# Substitutions in a nanobody against a MoaD family protein

Target, a MoaD family protein: MIVKVKAFANLRKVFGGEMKVNLKEGAVLKDLLSPVFLPPKAAEAIIDNRSGNIKPSILILKNGRNIRFLGGLLAELEDGDEVSIFPPIGGG

Starting nanobody binder, numbered sequentially: EVQLVESGGGLVQPGRSLTLSCAASGFTVSDSSTGWYRQAPGKQRELVAAMSDVLELYADSVKGRFTISRDNAKNSIYLQMNSLRPEDTALYYCAATLLATFKAYWGQGTQVTVSS

Modelled complex:
């Protein structure tokens, strides 16, 4: 299945803008955002290394809906999904 | 304690092949996302190849030449490097992200030098 990842504002610098990723069926958001698959600074920008959680200041939407209402990092992915990542408010 | 130990680096001539190995301990590679990074002097560390049960990625510069694999029985990760070029010269790091904690771990690196 193909999932699109888009980063916005200053996150584009570390993600390189839009990414299309081919994943096996049954993949979840955690598989897509695993630090070993990301540019090194991208993982540091969005993941709290101590907890392994998405930093509270980072907004991630799947098809326009906040992933915290979809299971967070365990949110299921489907073919054609779009994941959008937004930086902290206030420029961080 | 999680540890990743790379081996197999060395000096090779352009066009030759080399296999890097990474022995993992303190976790099971099948429960992780694993990969290889490299860093040349004066450059940023870059992703070379990474894999999990659901995803396999390669840097554009190594596609068709390098192959990542893992052996769950030996708890090890491998990078087969074919058709080596001078620009592949770098310190190569093994890395893993444990899926349960989402925490990343890194090895100390093994040097690969491609020169005539």
């Amino acid at each position: 299945m193909i999932v699109k990842v888009k980063a916005f504002a200053n996150l584009r610098k570390v993600f390189g803008g839009e990414m299309k990723v081919n994943l096996k069926e049954g993949a979840v958001l955690k598989d897509l955002l695993s630090p070993v698959f990301l540019p090194p600074k991208a993982a540091e920008a969005i993941i709290d290394n101590r907890s392994g959680n998405i930093k509270p200041s980072i907004l991630i939407l799947k098809n326009g809906r906040n992933i915290r209402f979809l299971g967070g990092l365990l949110a299921e992915l489907e073919d054609g999904d779009e994941v959008s990542i937004f930086p902290p408010i206030g420029g961080g | 304690e999680v540890q990743l130990v790379e081996s197999g680096g060395g000096l090779v001539q352009p066009g030759r092949s080399l296999t890097l190995s990474c022995a993992a301990s303190g976790f099971t590679v099948s429960d992780s996302s694993t990969g290889w990074y490299r860093q040349a002097p004066g450059k940023q560390r870059e992703l070379v190849a990474a894999m999990s049960d659901v995803l396999e990625l390669y840097a554009d510069s190594v596609k068709g030449r390098f192959t990542i694999s893992r052996d769950n029985a030996k708890n090890s990760i491998y990078l087969q490097m074919n058709s080596l070029r001078p620009e592949d010269t770098a310190l190569y790091y093994c890395a893993a992200t444990l899926l349960a904690t989402f925490k990343a771990y890194w090895g100390q690196g093994t040097q690969v030098t491609v020169s005539s």

All structures and binding effects here are computed predictions, not measurements.

## Variant 1

With arginine in place of the binder's Leu55, does it hold the target as well as before?

Result: Yes, it is predicted to hold far better. In CDR2, leucine lies against target Val21, Leu23 and Phe37. Arginine keeps those contacts and adds a hydrogen bond to the backbone of target Leu32. Its long stem probably suits the hydrophobic patch while its polar tip reaches the helix. This becomes the working design.

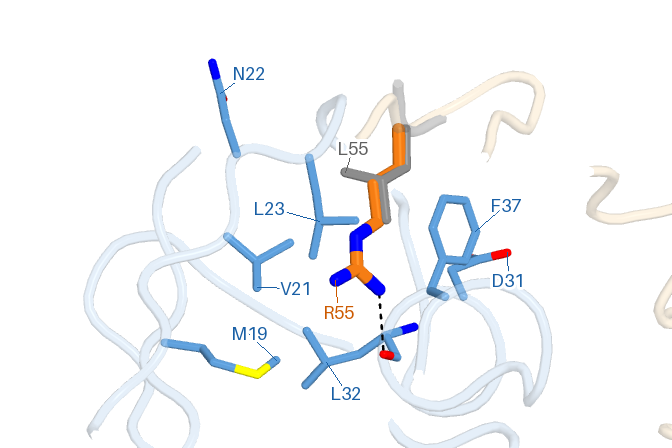
Arginine (orange) in place of Leu55 (gray), with target residues including Val21, Leu23, Leu32 and Phe37 (blue). Each close-up shows one of several predicted models, with close polar atoms joined by dashes; the discussion ignores those that don't recur across predictions.

## Variant 2

Is phenylalanine in place of Ser52 worth ordering?

Result: Probably not; predicted binding is far worse. This small CDR2 serine sits against target Phe37, and the variant has no reliable bound arrangement. There may be no room for a second ring.

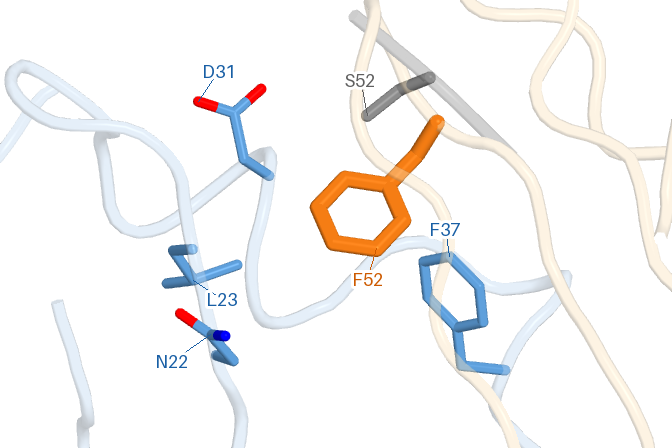
Phenylalanine in place of Ser52, near target Leu23, Asp31 and Phe37.

## Variant 3

How does phenylalanine in place of Ala50 affect recognition of the target?

Result: Predicted recognition suffers greatly. The CDR2 alanine touches target Val36 and Phe37, whereas the variant cannot be placed with confidence. Although the patch is hydrophobic, a ring probably overfills the space a methyl group occupied.

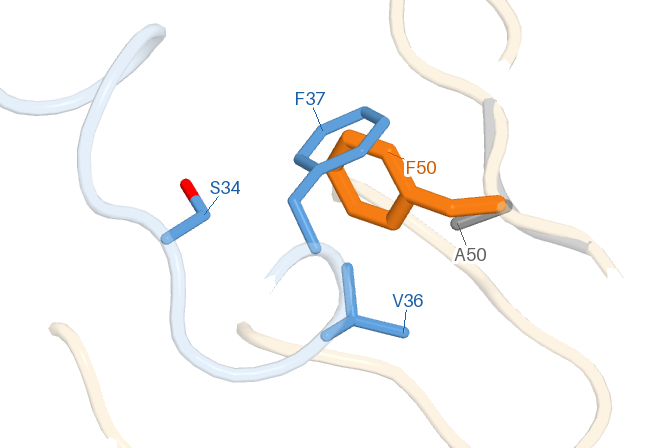
Phenylalanine in place of Ala50, overlaid on the earlier pose with target Ser34, Val36 and Phe37.

## Variant 4

Does tryptophan in place of Leu57 change the stability of the complex?

Result: Yes, the modelled association is less stable. Either side chain at this CDR2 position rests on target Phe37, so the contacts do not explain the loss.

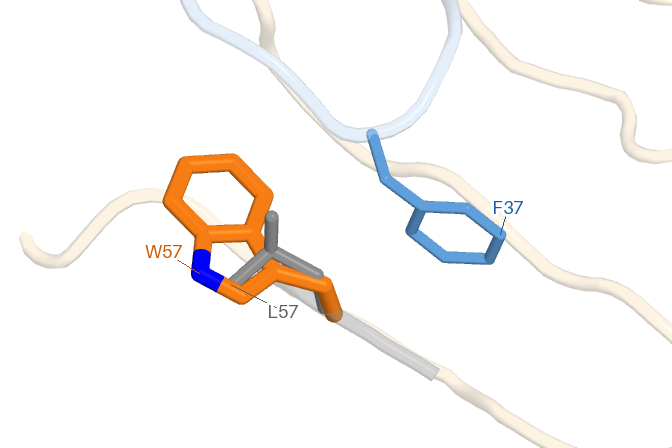
Tryptophan in place of Leu57, beside target Phe37.

## Variant 5

Is the effect on affinity positive, negative or null with methionine in place of Ala50, glutamine in place of Val54 and methionine in place of Arg55?

Result: Strongly negative, as predicted here, with no dependable pose. In the working design, Val54 pairs its backbone with target Lys24 and Arg55 bonds to the target helix. Losing arginine's tip or crowding position 50 could matter, but these CDR2 substitutions cannot be separated.

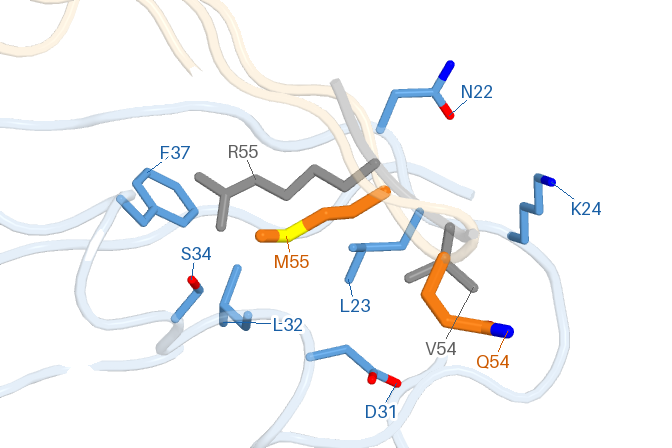
Methionine in place of Arg55 and glutamine in place of Val54, near target Lys24, Asp31, Leu32 and Phe37.

## Variant 6

With alanine in place of Ser33, does the binder hold on as well as before?

Result: Yes, and it is predicted to hold better. This CDR1 position loses its hydrogen bond to target Ser34 but stays against target Phe37. The bond may not have repaid the cost of taking a hydroxyl out of water. Ala33 joins the working design.

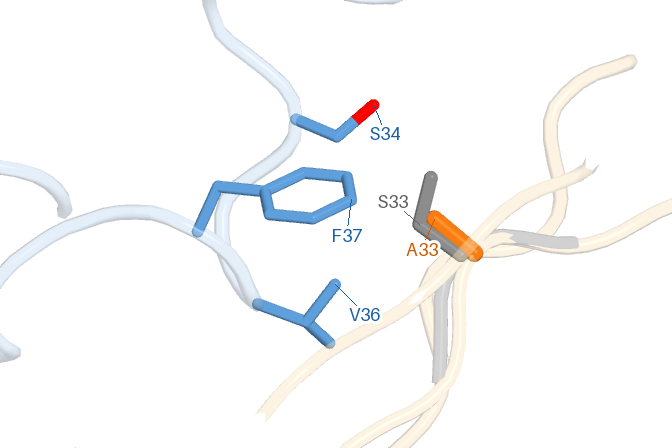
Alanine in place of Ser33, near target Ser34, Val36 and Phe37.

## Variant 7

Is a binder with glycine in place of Thr34, histidine in place of Leu99 and threonine in place of Ala104 worth ordering?

Result: Yes, predicted binding improves. Position 34 in CDR1 still only grazes target Val36. In CDR3, positions 99 and 104 keep their backbone hydrogen bonds to target Lys30 and Asn49, respectively. Position 104 loses contact with target Pro35, and binder Thr97 loses a bond to target Val36, so the contacts leave the gain unexplained. All three substitutions carry forward.

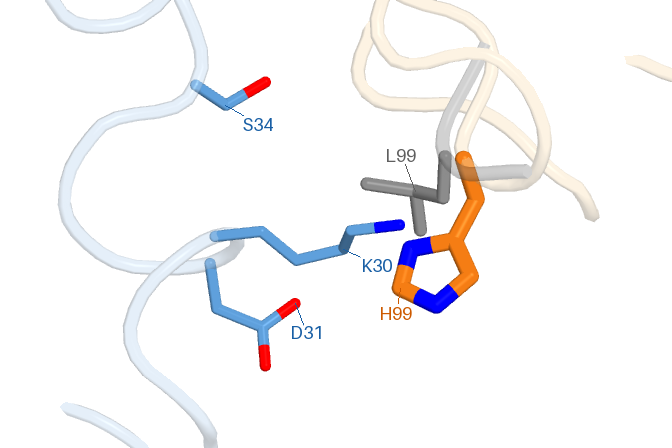
Histidine in place of Leu99, near target Lys30, Asp31 and Ser34.

## Variant 8

What does leucine in place of His99 do to recognition?

Result: Predicted recognition is essentially the same. Both residues touch target Lys30 and bond to it through their backbone. The previous gain therefore probably came from Gly34, Thr104 or both. The working design keeps His99.

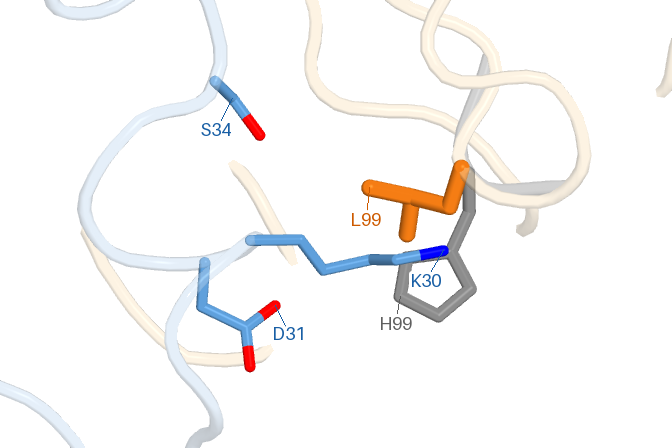
Leucine in place of His99, near target Lys30, Asp31 and Ser34.

## Variant 9

Does the association change in stability with tyrosine in place of Ser52, leucine in place of Ala95 and valine in place of Thr104?

Result: Yes, it is predicted to be far less stable, and no trustworthy pose emerges. Tyrosine may crowd target Phe37, as suspected for phenylalanine in variant 2, though the two CDR3 substitutions could also contribute.

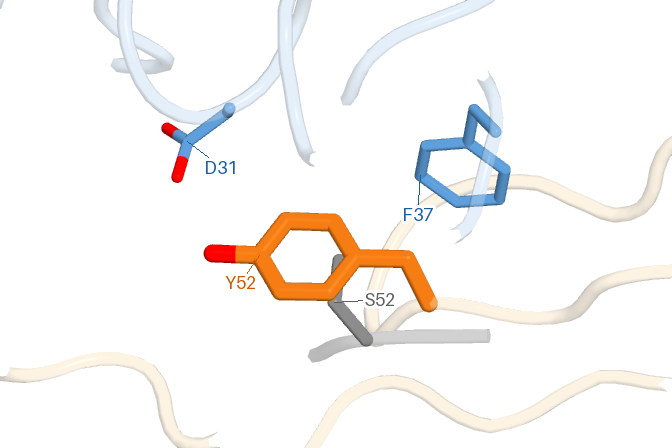
Tyrosine in place of Ser52, near target Asp31 and Phe37.

## Variant 10

Is the effect of methionine in place of Ala95 on affinity positive, negative or null?

Result: The computed effect is strongly negative. Methionine presses on target Val36, which alanine only brushes, but binder Ala33, Lys103 and Thr104 lose contacts with target Phe37, Ser51 and Asn49, respectively. Extra bulk at the base of CDR3 seems to shift the interface.

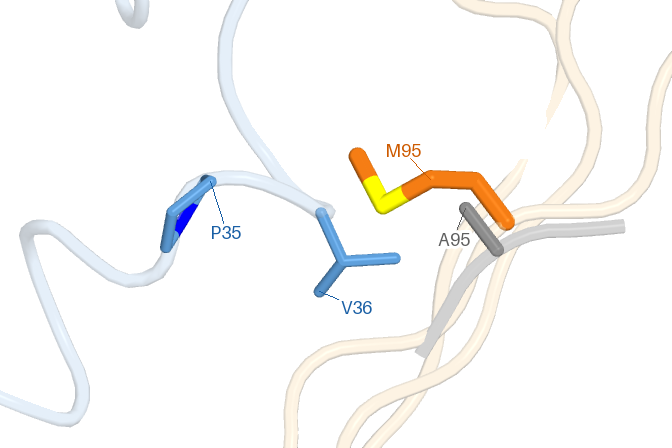
Methionine in place of Ala95, near target Pro35 and Val36.

## Variant 11

Does the binder hold on as well with leucine in place of Arg55, leucine in place of Phe102 and serine in place of Thr104?

Result: No, its predicted hold is far weaker. Leu55 lacks arginine's bonds to the backbone of target Asp31 and Leu32. Leu102 loses the ring's contacts with target Leu33 and Ser34, though it reaches target Ile54. Ser104 keeps the bond to target Asn49. Variant 1 makes position 55 a likely contributor.

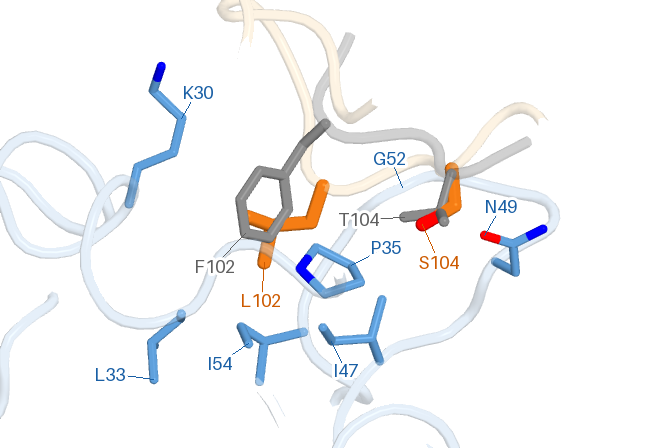
Leucine in place of Phe102 and serine in place of Thr104, near target Leu33, Pro35, Ile47 and Asn49.

## Variant 12

Would tyrosine in place of Gly34, methionine in place of Ala50 and asparagine in place of Thr97 be worth ordering together?

Result: Probably not; expected binding is far worse, and the binder's placement is uncertain. The original residues face target Pro35, Val36 and Phe37. Larger side chains may obstruct this helical stretch, but none can be singled out.

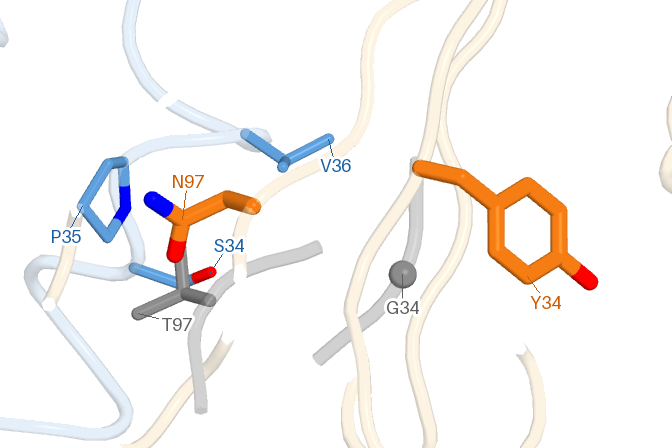
Asparagine in place of Thr97 and tyrosine in place of Gly34, near target Ser34, Pro35 and Val36.

## Variant 13

How does recognition respond to glutamate in place of Gly34, tyrosine in place of Asp53 and glutamate in place of Thr104?

Result: Modelled recognition suffers greatly, with no convincing complex. Gly34 lies by target Val36, Asp53 skims target Lys24, and Thr104 bonds to target Asn49. Burying charge near hydrophobic surface is one possible cause, but it is not tested alone.

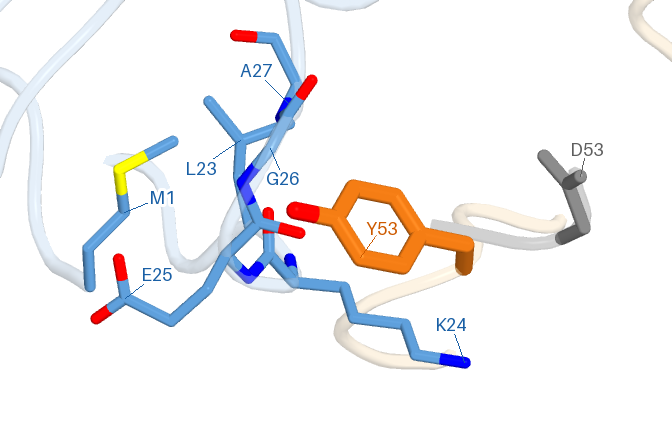
Tyrosine in place of Asp53, overlaid on the earlier pose near target Lys24, Glu25 and Gly26.

## Variant 14

Does leucine in place of Arg55, by itself, change the stability of the association?

Result: Yes, it is predicted to be far less stable. Leucine still touches target Val21, Leu23 and Phe37 but cannot donate hydrogen bonds to target Asp31 and Leu32. This mirrors variant 1 and points to arginine's polar tip as its advantage.

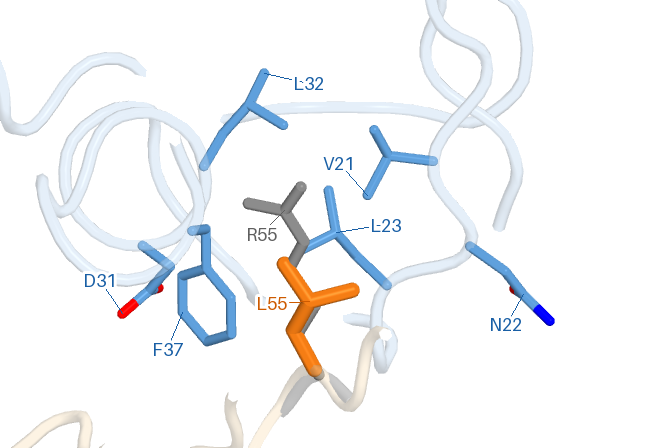
Leucine in place of Arg55, near target Val21, Leu23, Asp31, Leu32 and Phe37.

## Variant 15

What is the effect on affinity of isoleucine in place of Met51, leucine in place of His99 and methionine in place of Phe102?

Result: The predicted effect is negative. Met102 keeps target Lys30, Gly52 and Leu73 but loses Leu33, Ser34, Pro35 and Ile47. Position 51 hardly meets the target and Leu99 alone is neutral, so the missing ring is the likeliest cause, though unproven.

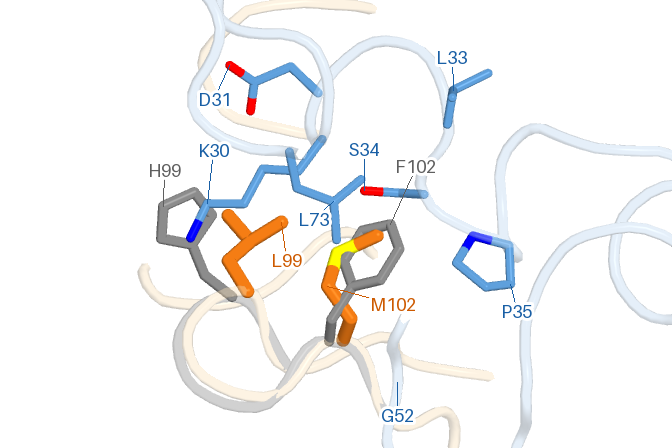
Methionine in place of Phe102 and leucine in place of His99, near target Lys30, Leu33, Pro35 and Leu73.

## Variant 16

With methionine in place of Thr104, does the binder keep its hold?

Result: No, it is predicted to hold far less well. Methionine reaches target Pro35 and Val36, but the bond to target Asn49 disappears. Framework Tyr37 also loses its bonds to the backbone of target Pro35 and Leu38, suggesting that the longer side chain displaces it.

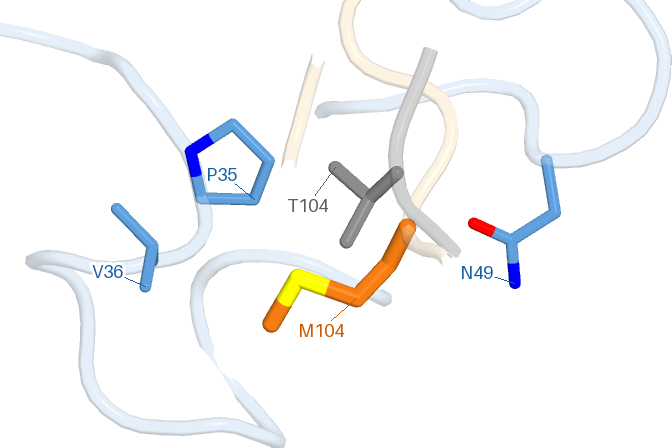
Methionine in place of Thr104, near target Pro35, Val36 and Asn49.

## Variant 17

Is valine in place of Thr97 worth ordering?

Result: Probably not; computed binding is far worse. Valine keeps target Pro35 and adds Val36, yet binder Tyr37 loses its bonds to target Val36 and Leu38. Valine and threonine are similar in size, so the hydroxyl may help organise this region.

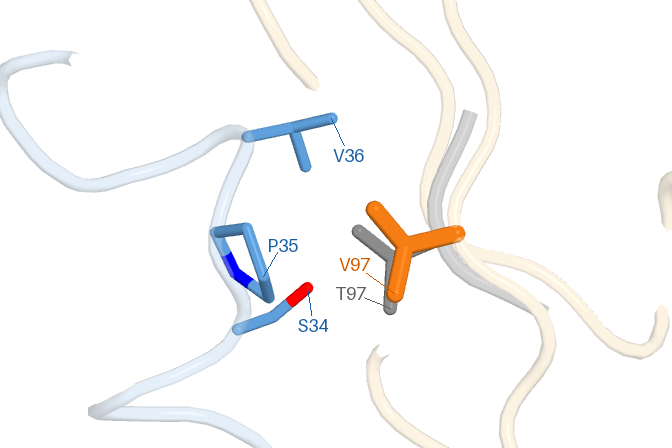
Valine in place of Thr97, near target Ser34, Pro35 and Val36.

## Variant 18

How does glutamine in place of Asp53 affect recognition?

Result: Predicted recognition is about the same. Aspartate scarcely reaches target Lys24. Glutamine bonds to it, but through the binder's backbone, so this side chain may matter little. Asp53 stays.

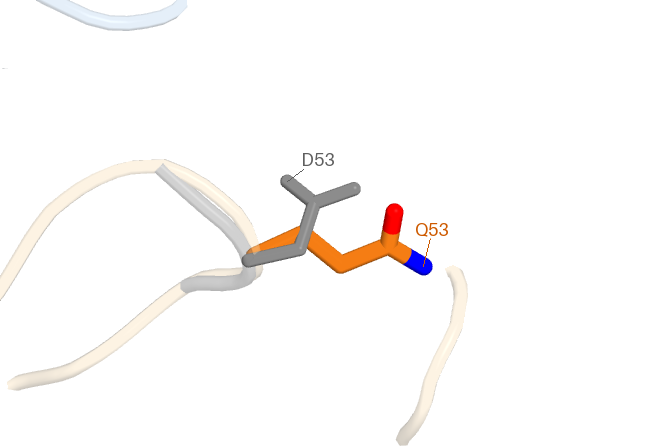
Glutamine in place of Asp53, with no target residue close enough to draw.

## What the target wants from a binder

The best design is variant 7, which differs from the start by Ala33, Gly34, Arg55, His99 and Thr104. It is predicted to bind far better than the start, with moderate confidence in the modelled interface.

Final sequence: EVQLVESGGGLVQPGRSLTLSCAASGFTVSDSAGGWYRQAPGKQRELVAAMSDVRELYADSVKGRFTISRDNAKNSIYLQMNSLRPEDTALYYCAATLHATFKTYWGQGTQVTVSS

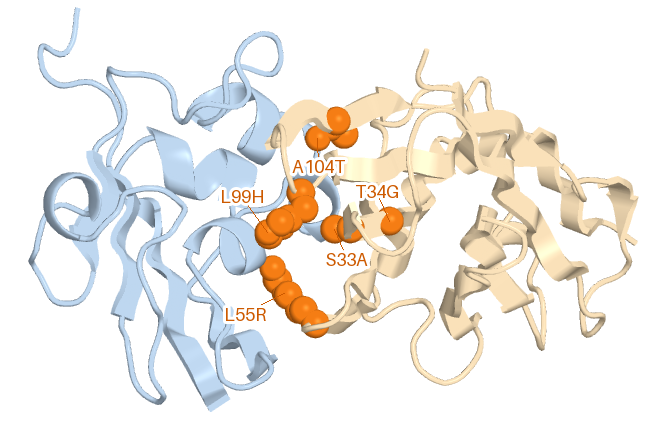
The final complex, with the target pale blue, the binder pale orange and the changed side chains as orange spheres.

The predictions favor arginine at binder position 55, combining hydrophobic contact with hydrogen bonds to the backbone of target Asp31 and Leu32. Around target Val36 and Phe37, they favor small residues (Ala33, Ala50, Ser52, Ala95 and possibly Gly34), with leucine rather than tryptophan at 57.

In CDR3, they favor threonine at 97, a compact residue at 104 that preserves the backbone bond to target Asn49, and probably an aromatic ring at 102. Positions 53 and 99 tolerate the single substitutions tried.

They argue against bulk at 50, 52, 95 or 104, and against gaining hydrophobic contact at the expense of binder Tyr37's hydrogen bonds to the target backbone.